# Nanobody design against a Streptomyces phosphopantetheine-binding protein

The target is a phosphopantetheine-binding protein from Streptomyces, possibly one domain of a larger chain. The site lay mainly along a helical stretch near its C-terminus, with neighbouring loops and part of the N-terminal region. All structures and binding outcomes here were computed, and none was measured.

Target sequence: MTQESATEASLTHQTLEVLLRIHREVLDTEQVRGADNFFDRGGNSLLGIQVTRRIRSEFGVRVPAKAVFAAASLQDLAAVVAAARVEGARP

Starting nanobody (VHH, 116 residues): QVQLVESGGGLVQPGGRLRLSCAASGFTLDIALTQWYRQSPGTERELVAAITSSGSRTDYGDSVKGRFTISRDNAKTTVYLEMNSLKPEDTATYYCSAVESYDIYWGRGTQVTVSS

The predicted pose of the binder on its target:
């Protein structure tokens, strides 16, 4: 198990870096930043589901696709995913 | 229905101290993560600190480690940011955010100005 240490950056910041990589790969573009919106960068329902599968693969947490769709930015989504990582919880 | 209201901002001298409060109302029982962000004009929001619902984990941005402390009350309705050794570069609008059931909510912000 290889996980980046929180001592190098906050959990939310580490989560954002991984999410940026996921979105760049899923959306097939390098033009994705933390302030960007998923749909503005070419996201759709199918791609959002792919993002949730990547989140599960990378972090071991299940985040519903609605969270990907509802987040105003990847920074917001990173906070949502970080919350799931810390609590290990499902509502 | 969740509302977040920041308070405690103001003008302080370099080296000074402030305590910000983030009061949550509405669905406060399942807030999984509460965070403080800050933003200066022309910049992106920067994560300052985060605290989990249980209080078991706290995280800080590199620029504030050792100077700022995030905490919460026992009822989980208020989150605090204790800011010590304030510097002019800490000048910003500070925003509270909260994650509940995979949704993120934001307050309107409170201004902190560090100037002699």
């Amino acid at each position: 198990m290889t996980q980046e240490s929180a001592t190098e950056a906050s959990l939310t910041h580490q989560t954002l870096e991984v999410l940026l990589r996921i979105h760049r790969e899923v959306l097939d573009t390098e033009q994705v930043r933390g302030a960007d919106n998923f749909f503005d960068r070419g996201g759709n329902s199918l791609l959002g589901i792919q993002v949730t599968r990547r989140i599960r693969s990378e972090f071991g947490v299940r985040v519903p696709a609605k969270a990907v769709f509802a987040a105003a930015s990847l920074q917001d989504l990173a906070a949502v995913v970080a919350a799931a990582r810390v609590e290990g919880a499902r509502p | 229905q969740v509302q977040l209201v920041e308070s405690g901002g103001g003008l302080v001298q370099p080296g000074g101290r402030l305590r910000l409060s983030c009061a949550a109302s509405g669905f406060t029982l399942d807030i999984a993560l509460t965070q403080w962000y800050r933003q200066s004009p022309g910049t992106e929001r920067e994560l300052v600190a985060a605290i989990t619902s249980s209080g078991s984990r706290t995280d800080y941005g590199d620029s504030v480690k050792g100077r700022f402390t995030i905490s919460r009350d026992n009822a989980k309705t208020t989150v605090y940011l204790e800011m010590n050794s304030l510097k002019p570069e800490d000048t910003a609008t500070y925003y509270c955010s909260a994650v509940e059931s995979y949704d993120i909510y934001w307050g309107r912000g409170t201004q902190v100005t560090v100037s002699s």

Numbering runs sequentially along each chain, without an antibody scheme. Mutations are always in the binder, and each variant was built on the current lead and compared with it.

## CDR1 and CDR2 along the target helix

Variant 1 was L33->V + S54->D. In CDR1, L33 lay against target A82 and A83, while S54 in CDR2 had no stable partner. Predicted affinity rose, making this the current lead. The pose shifted: V33 met target A83, V86 and E87, and binder Q35 swapped its hydrogen bond to target T12 for one to the backbone of target A79. D54 stayed free, so the shorter V33 may have allowed the reseating.

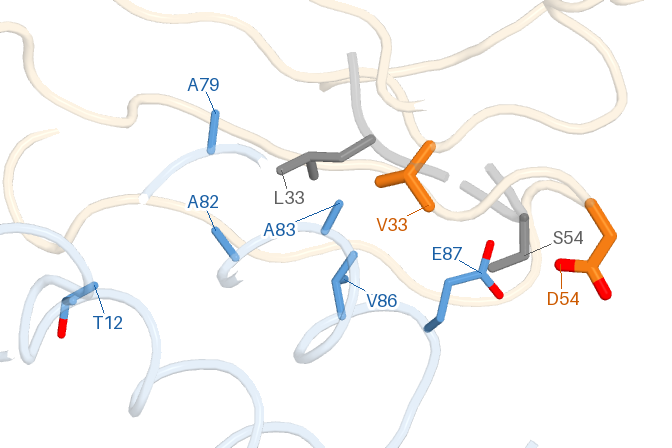
L33->V + S54->D near target A82, A83, V86 and E87, with old side chains gray, new ones orange and target residues blue. The close-ups each come from a single predicted structure, whose polar contacts are dashed; some don't hold up in repeat predictions, and the text doesn't count them.

Variant 2, L29->F + T52->S, changed a CDR1 residue with no lasting contact and a CDR2 threonine resting on target V86 and E87. Computed binding went up, and both mutations were kept. S52 retained only the E87 contact, and F29 gained none. Losing a methyl group may have eased a tight fit, though the contacts offered no clear explanation.

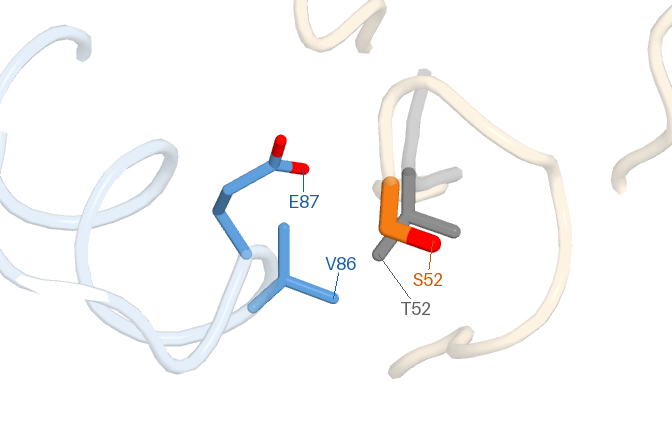
T52->S beside target V86 and E87.

In variant 3, V33->Y + E100->R replaced the valine on target A83, V86 and E87 and a CDR3 residue without a steady partner. Predicted affinity was about level, so the lead stayed. Y33 still met target A83 and V86, and R100 found no partner. Binder Q35 and Y37 left target A79 while binder D59 bonded to the backbone of target L11, perhaps an even trade.

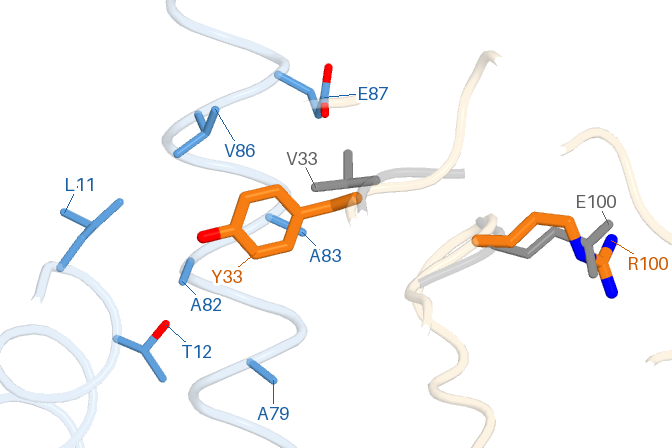
V33->Y + E100->R with target A79, A83, V86 and E87.

Variant 4 carried I51->L + T58->R, at CDR2 positions that only grazed target V86. Computed binding hardly moved, and neither was adopted. The new side chains were just as peripheral, which probably explains the tolerance.

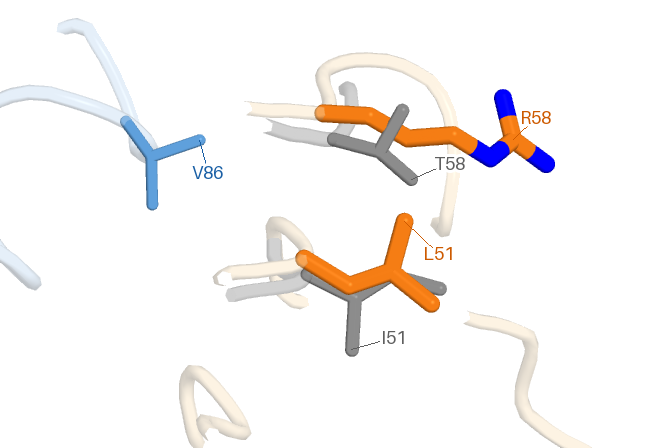
I51->L + T58->R near target V86.

Variant 5 paired V33->R + D59->Y. V33 sat on target A83, V86 and E87, and D59 brushed target L11 and V86. Predicted affinity fell sharply. Y59 packed against target L11 and bonded to its backbone, but the new arginine lost V86 and formed no salt bridge with E87. Binder E44 and R45 also lost contacts with target G34 and Q75. A long, charged side chain may suit the nonpolar patch poorly.

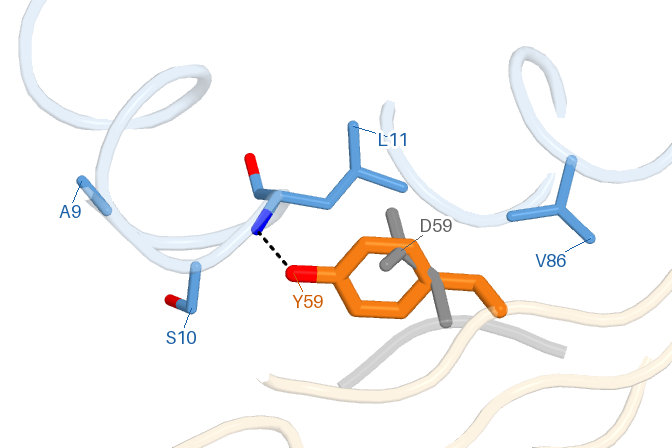
D59->Y near target S10, L11 and V86.

Variant 6, Q35->Y + S53->R, altered the glutamine bonded to the backbone of target A79 and the serine hydrogen-bonded to target E87. By the model, it was far less likely to bind. Y35 bonded to the backbone of target A79 and A83, and R53 made a salt bridge with E87, yet binder Y37 and E44 lost their hold on target A79, L16 and G34. The added bulk may have displaced the framework.

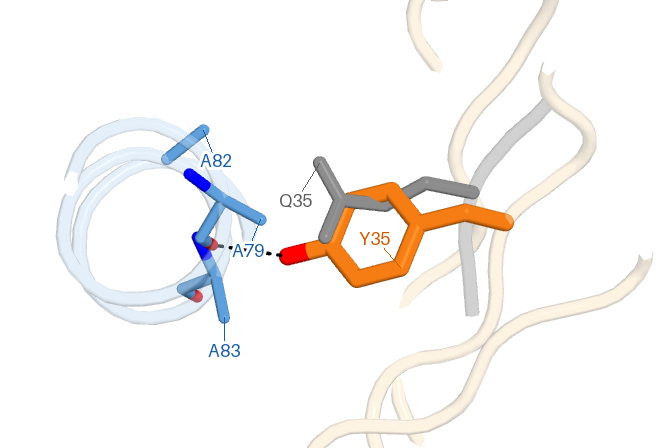
Q35->Y beside target A79, A82 and A83.

## CDR3 and the adjoining CDR2 surface

Variant 7 was S53->D + Y102->R. S53 bonded to target E87, and Y102 in CDR3 covered target P64, A67 and V80. Computed binding dropped steeply, with no reliable pose. Aspartate could repel E87, and arginine would bring charge into a hydrophobic patch, so either might have been responsible.

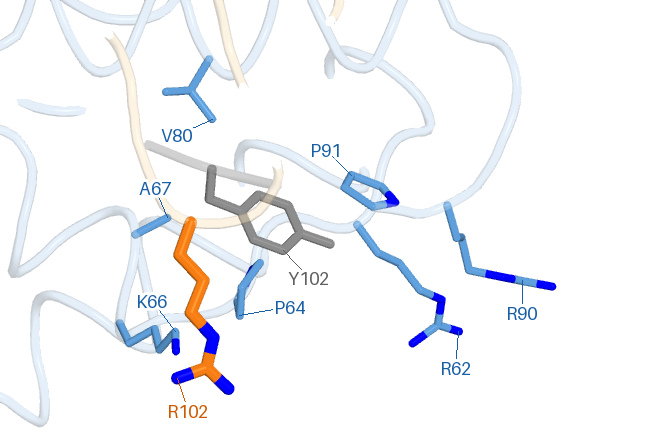
Y102->R laid onto the lead's pose, near target P64, A67 and V80.

In variant 8, A50->L + T58->P changed an alanine touching target V86 and a threonine that barely reached it. Predicted affinity stayed much the same, and the lead was retained. L50 added target A82, P58 had no steady contact, and binder E44 left target L16. Leucine apparently fitted without a net benefit.

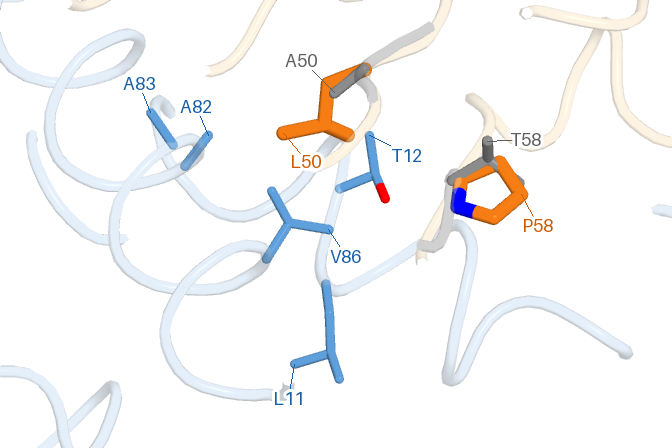
A50->L + T58->P with target A82 and V86.

Variant 9 combined I51->F + I104->Y. I51 skimmed target V86, while I104 in CDR3 lay on target D76 and A79. Computed binding went up, and this became the current lead. Y104 packed against target A71, D76 and V80 and hydrogen-bonded to D76 and the backbone of A72. F51 stayed peripheral, though binder S52 regained target V86. The tyrosine was the likelier contributor, with a ring to cover the surface and a hydroxyl for polar partners.

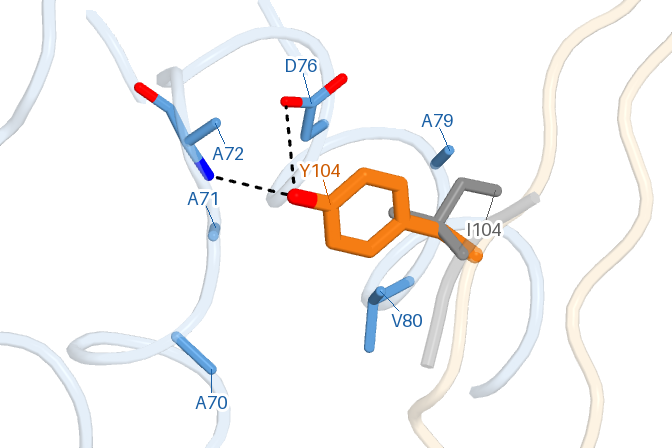
I104->Y among target A71, A72, D76, A79 and V80.

Variant 10, S52->R + S53->A, replaced the serines at target V86 and E87. Predicted affinity fell a long way, and the model could not place the binder with confidence. Arginine may have crowded V86, while alanine lacked a hydroxyl to offer E87.

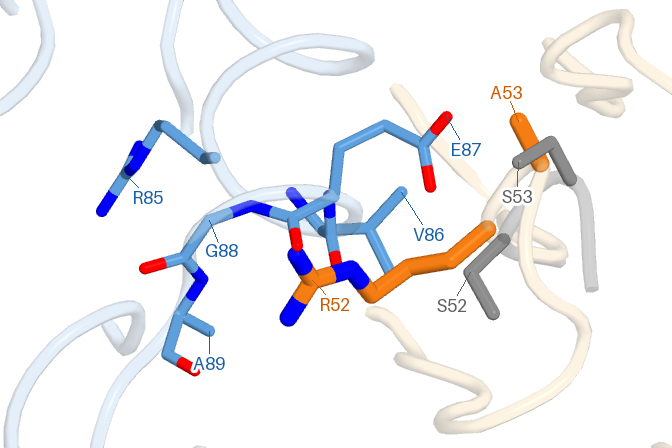
S52->R + S53->A laid onto the lead's pose, near target V86 and E87.

Variant 11 made S97->G + V99->L in CDR3, where S97 grazed target A79 and V99 nestled against target A79, V80 and A83. The model rated it much less likely to bind. L99 lost A79, as did binder Q35, and binder V33 and S52 came off target V86. Leucine may have wedged the surfaces apart, or glycine may have loosened the loop.

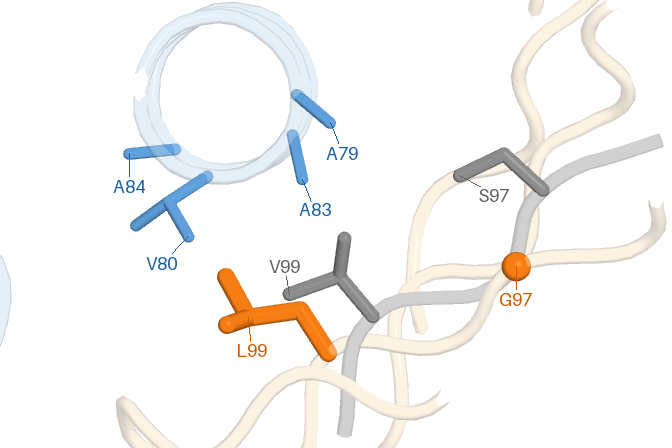
S97->G + V99->L against target A79, V80 and A83.

Variant 12 was R57->N + Y104->Q. R57 in CDR2 lay on target V86 and bonded to the backbone of E87, and Y104 spanned target A71, A72, D76 and V80. Computed binding went down heavily. N57 reached target A89 and the V86 backbone, while Q104 touched only target A79 and V80, without the tyrosine's hydrogen bonds. Binder D54 also came close to the like-charged target E87, a possible further cost.

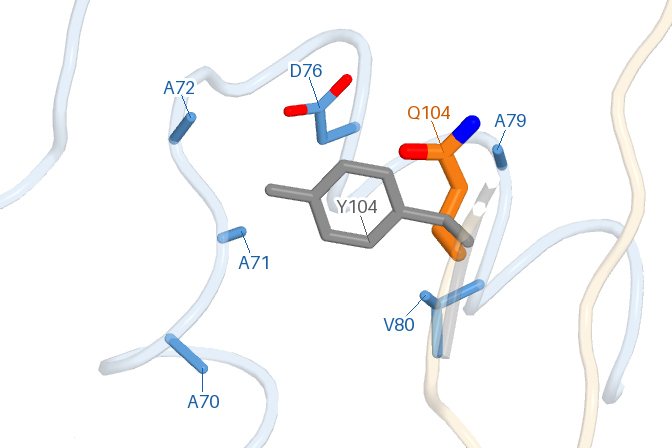
Y104->Q with target A71, A72, D76, A79 and V80.

In variant 13, S52->P + D59->E changed the serine on target V86 and an aspartate at that residue's fringe. Predicted affinity plunged, and no dependable pose emerged. Proline may have distorted CDR2, though the longer acid could not be cleared of blame.

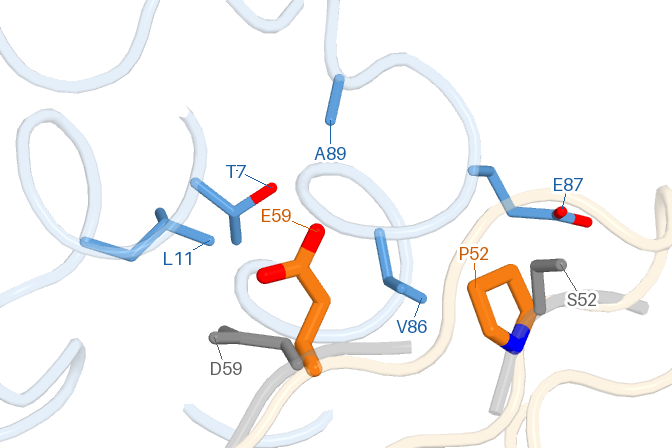
S52->P + D59->E laid onto the lead's pose, near target L11, V86 and E87.

Variant 14, S101->N + Y104->I, changed an unengaged CDR3 serine and the tyrosine bonded to target A72 and D76. Computed binding went down. N101 remained free, and I104 packed on target D76, A79 and V80 without hydrogen bonds. Binder V33 and S52 also lost target V86. This near-reversal supported the inference that tyrosine had driven the gain in variant 9.

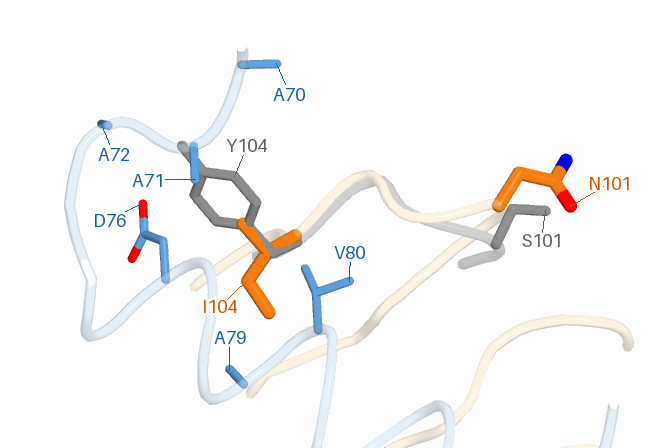
S101->N + Y104->I near target A72, D76, A79 and V80.

## The loops around target V86 and E87

Variant 15 introduced V33->Y + S52->F, at two positions that both touched target V86. By the model it was far less likely to bind, and its pose was uncertain. Y33 had been tolerated in variant 3, so F52, or the two rings together, probably overfilled the space.

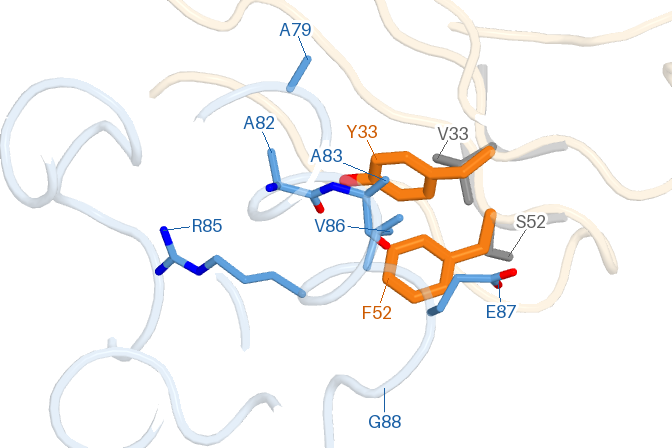
V33->Y + S52->F laid onto the lead's pose, near target A83, V86 and E87.

Variant 16 was R57->I + T58->Y. R57 held target V86 and the backbone of E87, and T58 only brushed V86. Predicted affinity fell greatly. In a shifted pose, I57 had no stable contact, Y58 met target L11 and V86, and binder D59 bonded to target L11 and T12. Binder V33 and Q35 lost target V86 and A79 respectively, suggesting that the new contacts were a poor exchange for those on the helix.

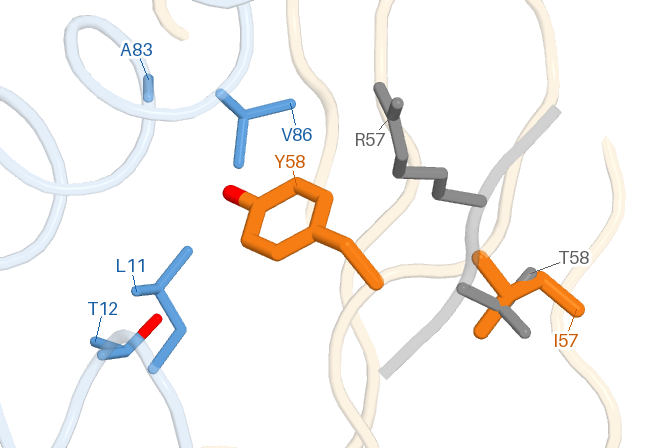
R57->I + T58->Y with the old binder laid onto the new pose, near target L11, T12 and V86.

Variant 17, S52->D + Y102->R, replaced the serine against target V86 and the tyrosine over target P64, A67 and V80. Computed binding collapsed, leaving no trustworthy pose. Both mutations put charge against nonpolar surface, and D52 may also have been repelled by target E87.

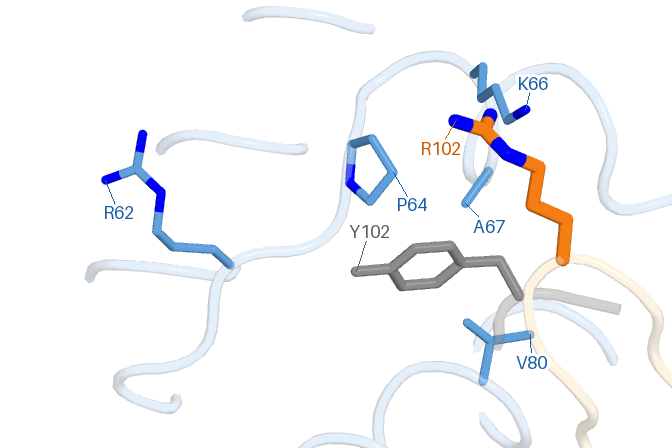
Y102->R laid onto the lead's pose, with target R62, P64, A67 and V80.

In variant 18, A50->F + S52->N enlarged two residues that lay on target V86. Predicted affinity was much lower, and the model settled on no convincing pose. Position 50 had accepted leucine, but a rigid ring together with a larger residue at 52 may have exceeded the available room.

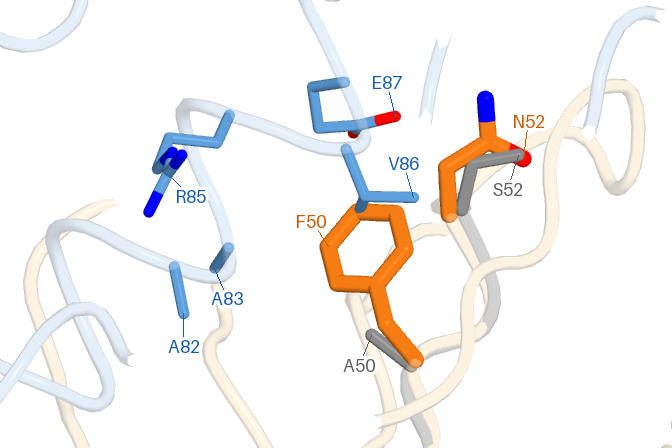
A50->F + S52->N laid onto the lead's pose, near target A82, V86 and E87.

Variant 19 was F51->W + S53->G. F51 scarcely reached target V86, and S53 was hydrogen-bonded to target E87. Computed binding went far down, again without a reliable pose. Glycine removed the hydroxyl and may have made the turn floppier, while tryptophan could have disturbed the binder's own packing.

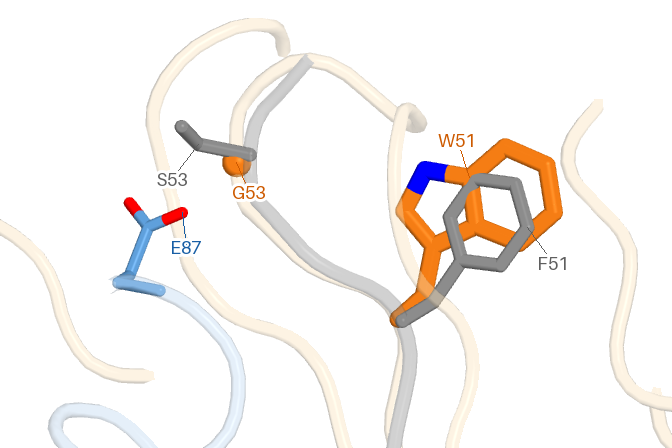
F51->W + S53->G laid onto the lead's pose, beside target E87.

## The whole interface

The best design was variant 9, carrying L29->F + L33->V + I51->F + T52->S + S54->D + I104->Y. Its predicted binding was far better than the starting nanobody's, and its interface was modelled with confidence.

Final sequence: QVQLVESGGGLVQPGGRLRLSCAASGFTFDIAVTQWYRQSPGTERELVAAFSSDGSRTDYGDSVKGRFTISRDNAKTTVYLEMNSLKPEDTATYYCSAVESYDYYWGRGTQVTVSS

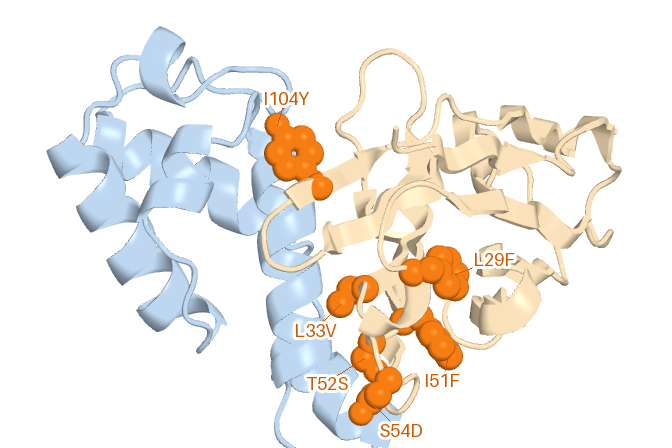
The final complex, with the target pale blue, the binder pale orange and side chains that differ from the start as orange spheres.

The predictions favored compact binder residues along the target helix: V99 on target A79, V80 and A83, and V33, A50 and S52 around target V86. Beside the helix they favored aromatics, with Y102 over target P64, A67 and V80, and Y104 bonding to target A72 and D76. Binder Q35, S53 and R57 supplied hydrogen bonds to target A79 and E87. In the framework, Y37 and W106 covered target A79, and E44 to L47 met target Q14, L16, L20, G34 and Q75.

Since mutations came in pairs, the cautions are inferences. The predictions argued against bulk, charge or proline at binder position 52, arginine at 102, and giving up S53, R57 or Y104. Tyrosine at 33 and leucine at 50 could be tolerated, but new contacts generally did not help when they cost the existing fit along target A79 to E87.